Editing a minibinder against a clam perlucin-like protein

The target is a perlucin-like protein from the soft-shell clam, Mya arenaria. Its site spans a helix and neighbouring loops, mixing acidic side chains with hydrophobic ones, and faces two helices of a 70-residue binder.

Target sequence: MELTDVKHCKPGWTMFGDSCYLFGDTDMTFYSALEYCEGLDATLVHINTTDENLFLKTELMQKPNSPKHWIGMTDEAEEGTWTYLDGVNVSFTHWGTSQPNNGQASNCGAFWASFDYMWVDESCTRTFKAICEGGAIFTC

Starting binder: GLSRRQKRRNAARRRRIALRLWRRALRKHAALARAAGEDVSDPEVYDEVLRKVHLEVLRIMKPVAARMNQ

Folding the sequences together gives this model.
Amino acid sequence: MELTDVKHCKPGWTMFGDSCYLFGDTDMTFYSALEYCEGLDATLVHINTTDENLFLKTELMQKPNSPKHWIGMTDEAEEGTWTYLDGVNVSFTHWGTSQPNNGQASNCGAFWASFDYMWVDESCTRTFKAICEGGAIFTC
Amino acid sequence: GLSRRQKRRNAARRRRIALRLWRRALRKHAALARAAGEDVSDPEVYDEVLRKVHLEVLRIMKPVAARMNQ
């Protein structure tokens, strides 16, 4: 046996770049989805580039019965200021036309399949599927 | 600027810090809810606990993220 791969993902996770992604099958509120991903040593997805967004869209298109998925960002701390869960302000965006538009009632971000997988703001108490993101695992 | 590898290391470090804060804040807010007579096994009560945990973690993490080269 030659040396194993330098980096990999756990079974059931999909690699892109230096990250591993799990597409959850259960609808959860935003904060329950966050807890779910953190229990897997991951977090709700952070989307930093066009290429990452396209990868996620392509994966989600293979799941046609899932209309919306959470993105790991909120503006709950300060309306209009979107922040990832680790405190970094969101810089790359893919908001749908006229989004975000629901003000203080809709403080969590999501992909919307019917909106060409563009981003929308939603009430954090709605239930959608998680996308968990963690770092790739390195082995010898 | 920061290399791609350095940015990913910083992101991993931020995630680890946030996870530690999350766990501490979860114990705190679950205890506060129980002390207030709420049933934390009720999903609506628990979701509100998680919301409070997130807001506390984010408040602490915003200055932490600002200090790190992203």

All complexes here are modelled, so structures and binding outcomes alike are predictions, not measurements. Each round edits the parent sequence, the best design so far, and is compared with it; edits carry forward only where stated. Edited residues are the binder's, and the residues they touch are the target's.

1. Q: Leu58, in the second helix, rests on Thr83. Would skipping valine in place of Leu58 mean missing a better binder? A: Yes, predicted binding improves, and this becomes the parent sequence. Valine keeps Thr83 and adds Leu85, which binder Trp22 now also reaches, although two hydrogen bonds elsewhere disappear. The shorter, branched side chain probably lets the helices settle around this hydrophobic spot.

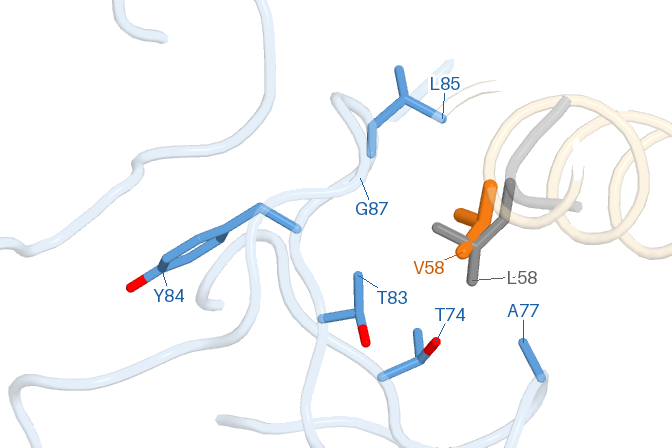
Valine in place of Leu58 near target Thr83 and Leu85, with the old side chain gray, the new one orange and target residues blue. In every panel, a dashed line is a polar contact in that particular model; the text follows the consensus of the predictions, so the two can differ.

2. Q: Leu19, in the first helix, touches Glu38; Met61, in the second, touches Asp86. Do asparagine in place of Leu19 and phenylalanine in place of Met61 undermine binding? A: Yes, predicted binding falls sharply. Asparagine hydrogen-bonds to Glu38 and phenylalanine keeps Asp86, but binder Val58 and Lys62 lose Thr83. The rigid ring may displace that stretch, though neither edit is tested alone.

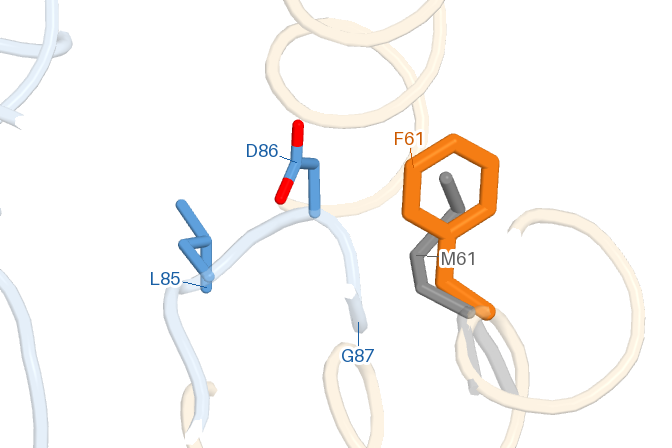
Phenylalanine in place of Met61, by target Leu85, Asp86 and Gly87.

3. Q: Arg14, in the first helix, salt-bridges Asp86 and touches Val88; His54, in the second, lies against Tyr31, Leu34 and Thr74. Will phenylalanine in place of Arg14 and methionine in place of His54 strengthen binding? A: No, the modelled binding is far weaker. Methionine adds Phe30 and Glu76, but phenylalanine retains only uncharged contact with Asp86. The lost charge pair plausibly contributes.

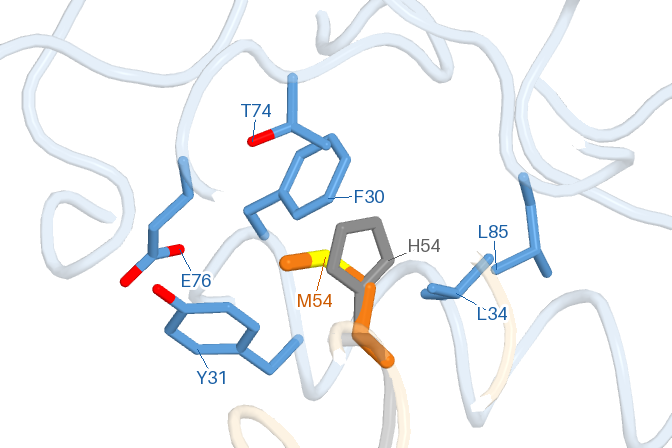
Methionine in place of His54, among target Phe30, Tyr31, Leu34, Thr74 and Glu76.

4. Q: First-helix Arg8 and Arg23 salt-bridge Asp18 and Asp41, respectively. What do asparagine in place of Arg8 and threonine in place of Arg23 do? A: They leave predicted binding about unchanged. Asparagine hydrogen-bonds to Asp18, while threonine finds no lasting partner. Both bridges seem dispensable, perhaps because water competes for them.

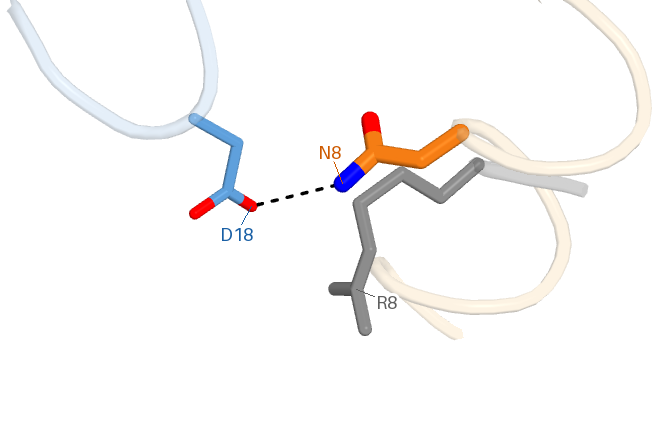
Asparagine in place of Arg8, beside target Asp18.

5. Q: On the second helix, Asp47 hydrogen-bonds to Thr29, while Lys62 bonds to Thr83 and Asn89 and touches Gly87. What verdict suits glutamate in place of Asp47 with arginine in place of Lys62? A: Neutral; computed binding is roughly flat. Glutamate adds Ser32 and Tyr31, and arginine trades the hydrogen bonds for a salt bridge to Glu78. Both preserve charge, so the exchanges may simply balance.

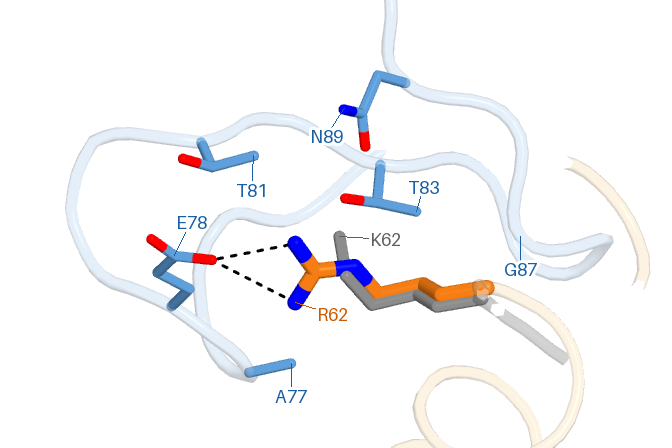
Arginine in place of Lys62, near target Glu78, Thr83, Gly87 and Asn89.

6. Q: Leu19 touches Glu38, and nearby Trp22 covers Leu34, Glu35, Glu38 and Leu85. Do arginine in place of Leu19 and phenylalanine in place of Trp22 bring stronger binding? A: Yes, stronger binding is predicted, and both enter the parent sequence. Arginine salt-bridges Glu38 and hydrogen-bonds to the backbone of Asp41 and Ala42; phenylalanine keeps Leu34 and Glu35. A long hydrogen-bond donor likely suits this acidic patch, and the smaller ring may make room, but their shares are unresolved.

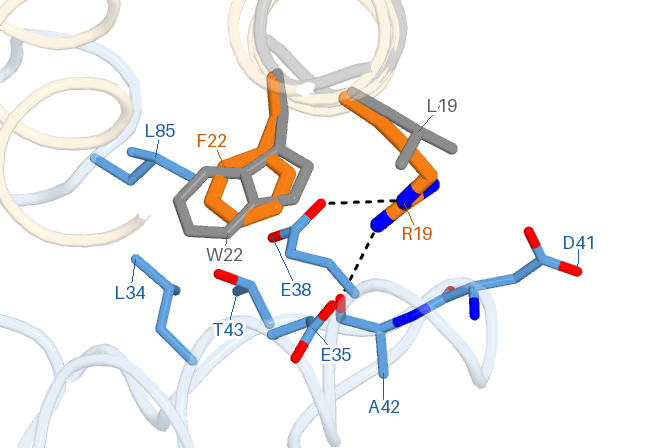
Arginine in place of Leu19 and phenylalanine in place of Trp22, near target Leu34, Glu35, Glu38, Asp41 and Ala42.

7. Q: Arg14 pairs with Asp86 and touches Val88. Would passing over histidine in place of Arg14 forfeit a better binder? A: No, predicted binding declines. Histidine still touches Asp86 but loses the salt bridge and Val88. This lone edit suggests that arginine's charge and reach matter here.

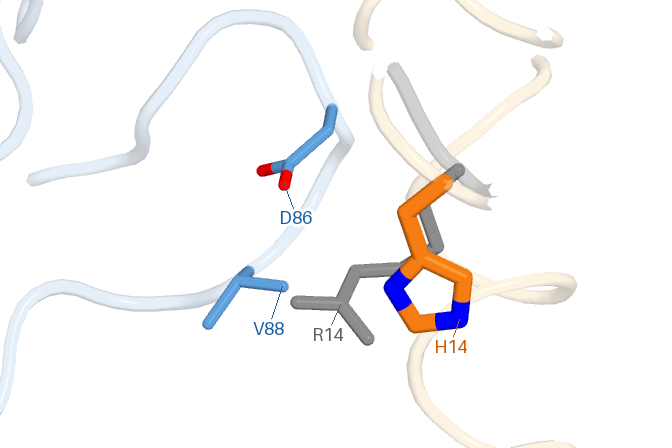
Histidine in place of Arg14, by target Asp86 and Val88.

8. Q: Ala65, late in the second helix, sits on Gly87 and Val88. Does valine in place of Ala65 undermine the interface? A: No, modelled binding keeps pace. Valine touches the same residues, so this loop apparently accepts extra bulk without rewarding it.

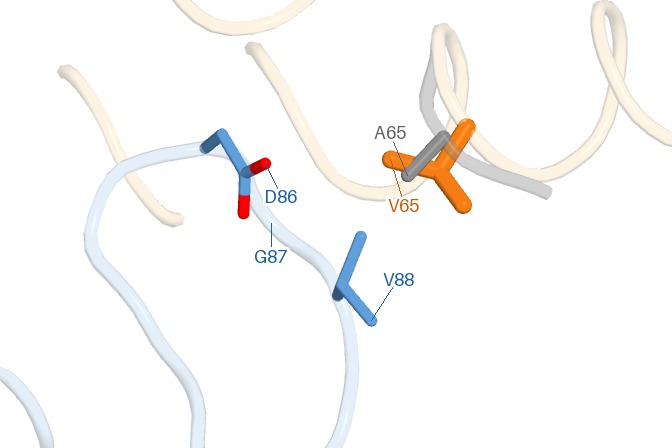
Valine in place of Ala65, against target Gly87 and Val88.

9. Q: Phe22 rests on Leu34 and Glu35, while second-helix Arg59 only grazes Ala77. Will leucine in place of Phe22 and methionine in place of Arg59 tighten binding? A: No, it is expected to be about as strong. Leucine shifts to Glu38 and Leu85, and methionine stays marginal. Position 22 seems not to require a ring.

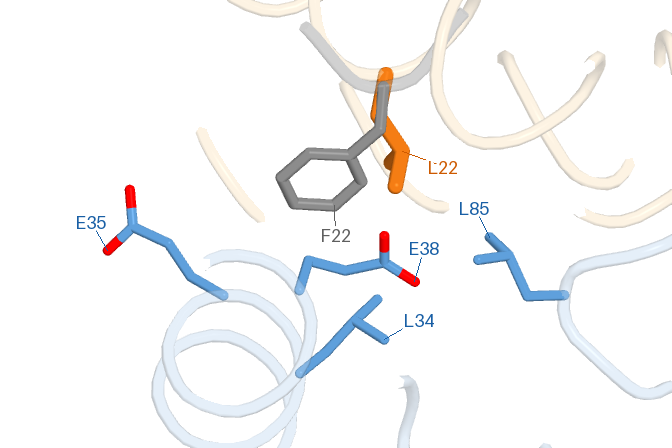
Leucine in place of Phe22, among target Leu34, Glu35, Glu38 and Leu85.

10. Q: Arg8 pairs with Asp18, and Phe22 contacts Leu34 and Glu35. How do lysine in place of Arg8 and serine in place of Phe22 affect binding? A: They impair it in the model. Lysine preserves its bridge; serine abandons the packing and hydrogen-bonds to Glu38, which loses its salt bridge with binder Arg19. Since position 8 tolerated asparagine, the small polar serine is the likelier cause.

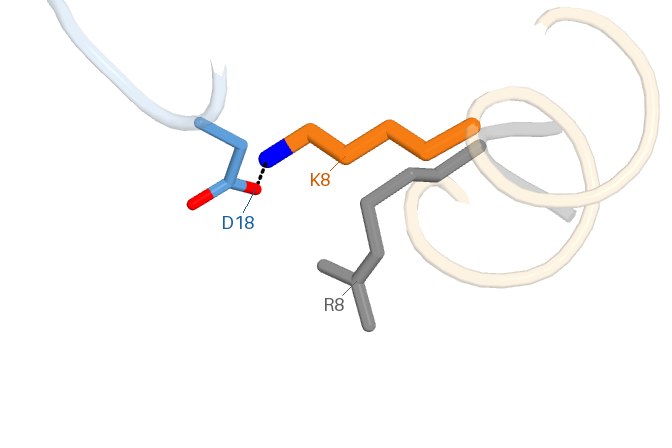
Lysine in place of Arg8, beside target Asp18.

11. Q: Second-helix Leu55 leans on Glu76 and Ala77, and Ala65 on Gly87 and Val88. What is the verdict on valine in place of Leu55 with aspartate in place of Ala65? A: Unfavourable; predicted binding goes down. Valine keeps both partners, whereas aspartate loses hold of the loop. A carboxylate may suit this nonpolar spot poorly, though valine could contribute.

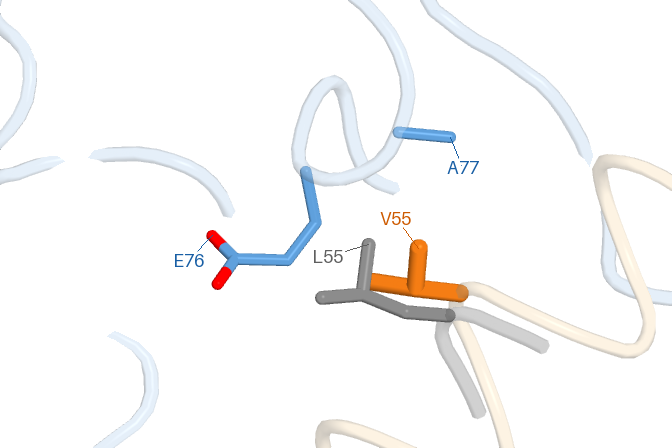
Valine in place of Leu55, by target Glu76 and Ala77.

12. Q: Leu50 meets Tyr31 and Glu35; one turn along, His54 meets Tyr31, Leu34 and Thr74. Do tyrosine in place of Leu50 and lysine in place of His54 yield stronger binding? A: No, predicted binding weakens greatly. The model cannot place the binder reliably, so contacts offer no explanation. Added bulk and charge around Tyr31 are only possibilities.

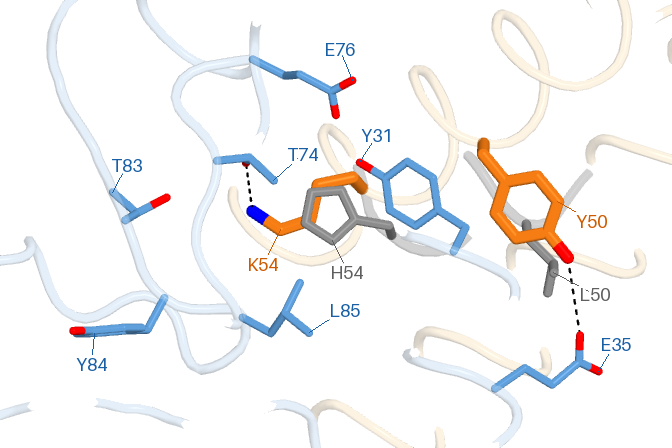
Tyrosine in place of Leu50 and lysine in place of His54, near target Tyr31, Glu35 and Thr74.

13. Q: Leu55 touches Glu76 and Ala77; Ala65 touches Gly87 and Val88. Would omitting histidine in place of Leu55 with valine in place of Ala65 mean overlooking a better binder? A: No, computed binding is about the same. Histidine keeps only Ala77, and valine holds both partners. As valine alone was neutral, the Glu76 contact at position 55 looks expendable.

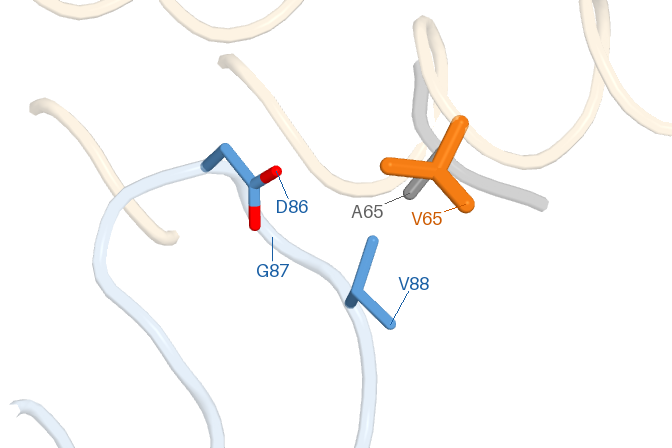
Valine in place of Ala65, near target Asp86, Gly87 and Val88.

14. Q: At opposite ends of the second helix, Tyr46 hydrogen-bonds to Glu35 and Met68 has no consistent partner. Do arginine in place of Tyr46 and glutamate in place of Met68 undermine binding? A: No, predicted binding holds about level. Arginine salt-bridges Glu35, apparently an even trade, and glutamate remains unengaged.

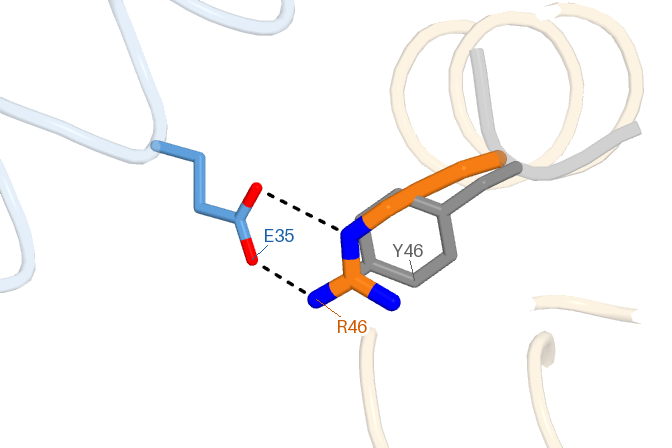
Arginine in place of Tyr46, beside target Glu35.

15. Q: Arg14 bridges to Asp86 and touches Val88, while Ala65 lies on Gly87 and Val88. Will glutamate in place of Arg14 and arginine in place of Ala65 engage the target more strongly? A: No, far less strongly in the model. Glutamate puts negative charge near Asp86, arginine bonds to that residue's backbone, and the binder shifts, breaking its Arg19 bridge to Glu38. Repulsion is a likely contributor.

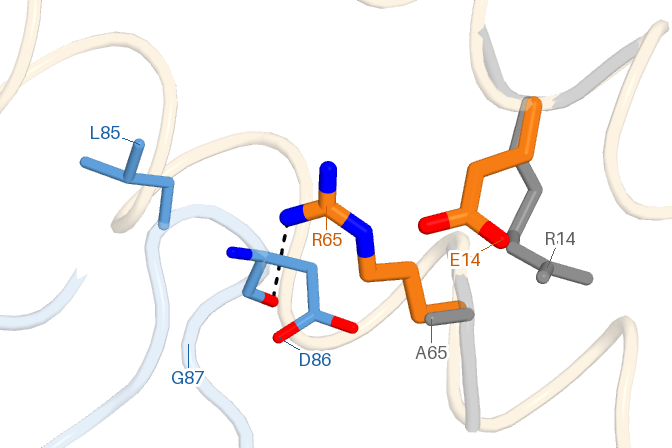
Glutamate in place of Arg14 and arginine in place of Ala65 near target Asp86, with the old binder overlaid on the new pose.

16. Q: The binder's first-helix Ala18 nestles against Leu85 and Asp86. What does tyrosine in place of Ala18 do? A: It weakens predicted binding. Tyrosine touches Glu38 and Leu85, and binder Arg19 loses its Glu38 bridge. Binder Arg15 picks up salt bridges to Glu38 and Asp41, evidently without compensating. The ring probably crowds this space.

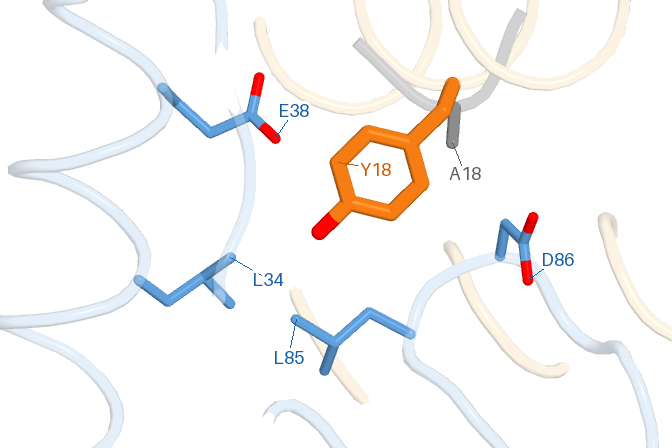
Tyrosine in place of Ala18, among target Leu34, Glu38, Leu85 and Asp86.

17. Q: Arg8 pairs with Asp18, and Arg19 engages Glu38, Asp41 and Ala42. What verdict fits asparagine in place of Arg8 with histidine in place of Arg19? A: Neutral; expected binding scarcely moves. Asparagine only brushes Asp18, while histidine hydrogen-bonds to Glu38 and Asp41. Spanning this patch may matter more than carrying a full charge.

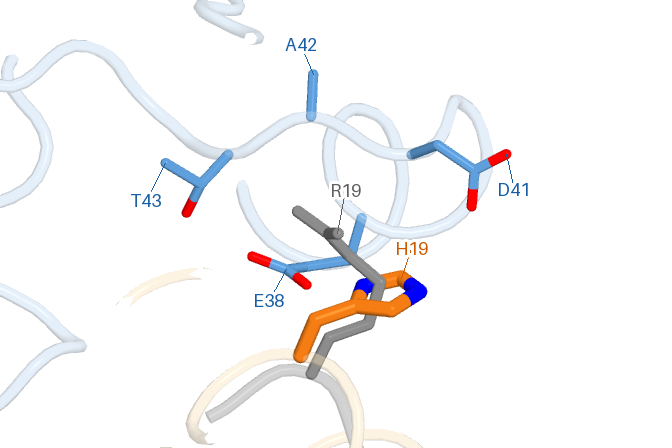
Histidine in place of Arg19, near target Glu38 and Asp41.

18. Q: Asp47 hydrogen-bonds to Thr29; second-helix Arg51 lies along Tyr31 and salt-bridges Glu76. Do proline in place of Asp47 and lysine in place of Arg51 bring stronger binding? A: No, modelled binding weakens. Proline loses Thr29; lysine keeps Tyr31 and the bridge but no longer packs against Glu76. Either loss could matter, and proline may also strain the helix.

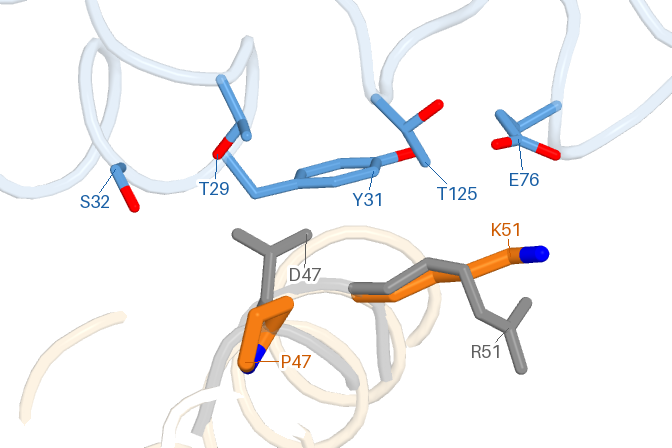
Proline in place of Asp47 and lysine in place of Arg51, near target Thr29, Tyr31 and Glu76.

19. Q: Tyr46 bonds to Glu35, and Leu50 touches Tyr31 and Glu35. Would skipping asparagine in place of Tyr46 with lysine in place of Leu50 forfeit a better binder? A: No, predicted binding is similar. Asparagine disengages, but lysine keeps leucine's packing, salt-bridges Glu35 and hydrogen-bonds to Ser32, perhaps making up the difference.

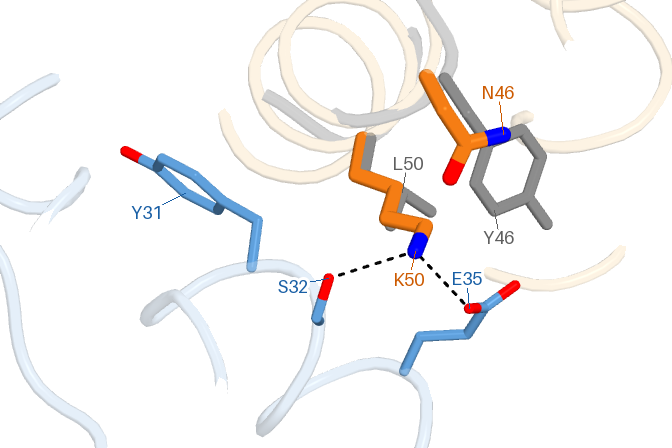
Asparagine in place of Tyr46 and lysine in place of Leu50, near target Tyr31, Ser32 and Glu35.

The best design comes from round 6 and carries Arg19, Phe22 and Val58. It is predicted to bind far better than the start, with a confidently modelled interface.

Final binder: GLSRRQKRRNAARRRRIARRLFRRALRKHAALARAAGEDVSDPEVYDEVLRKVHLEVVRIMKPVAARMNQ

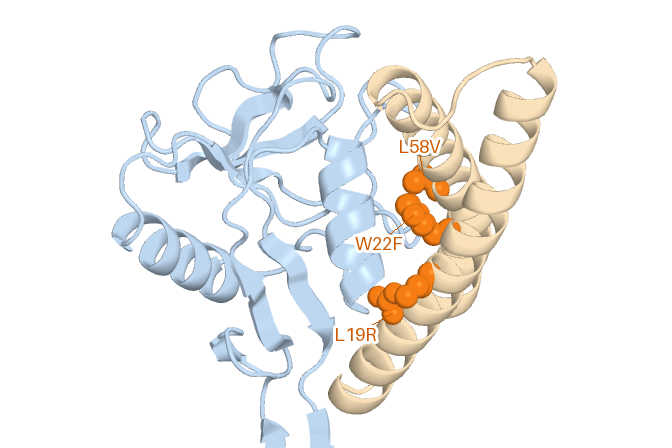
The final complex, with the target pale blue, the binder pale orange and side chains that differ from the start as orange spheres.

The predictions favour nonpolar packing around target Leu34 and Leu85, flanked by partners for the target's acids. On the binder, that means compact valine at 58, small alanine at 18, and phenylalanine or leucine at 22. They favour arginine at 14 for target Asp86, and arginine or histidine at 19 for target Glu38 and Asp41. Binder Asp47, Arg51, His54 and Met61 look worth keeping, though they were only changed alongside other edits. Positions 8, 23, 46, 59 and 68 appear permissive.

The models argue against replacing binder Arg14, especially with an acid, and against a bulky ring at 18. Less certainly, they disfavour serine at 22, proline at 47 and charge at 65, where alanine or valine suffices.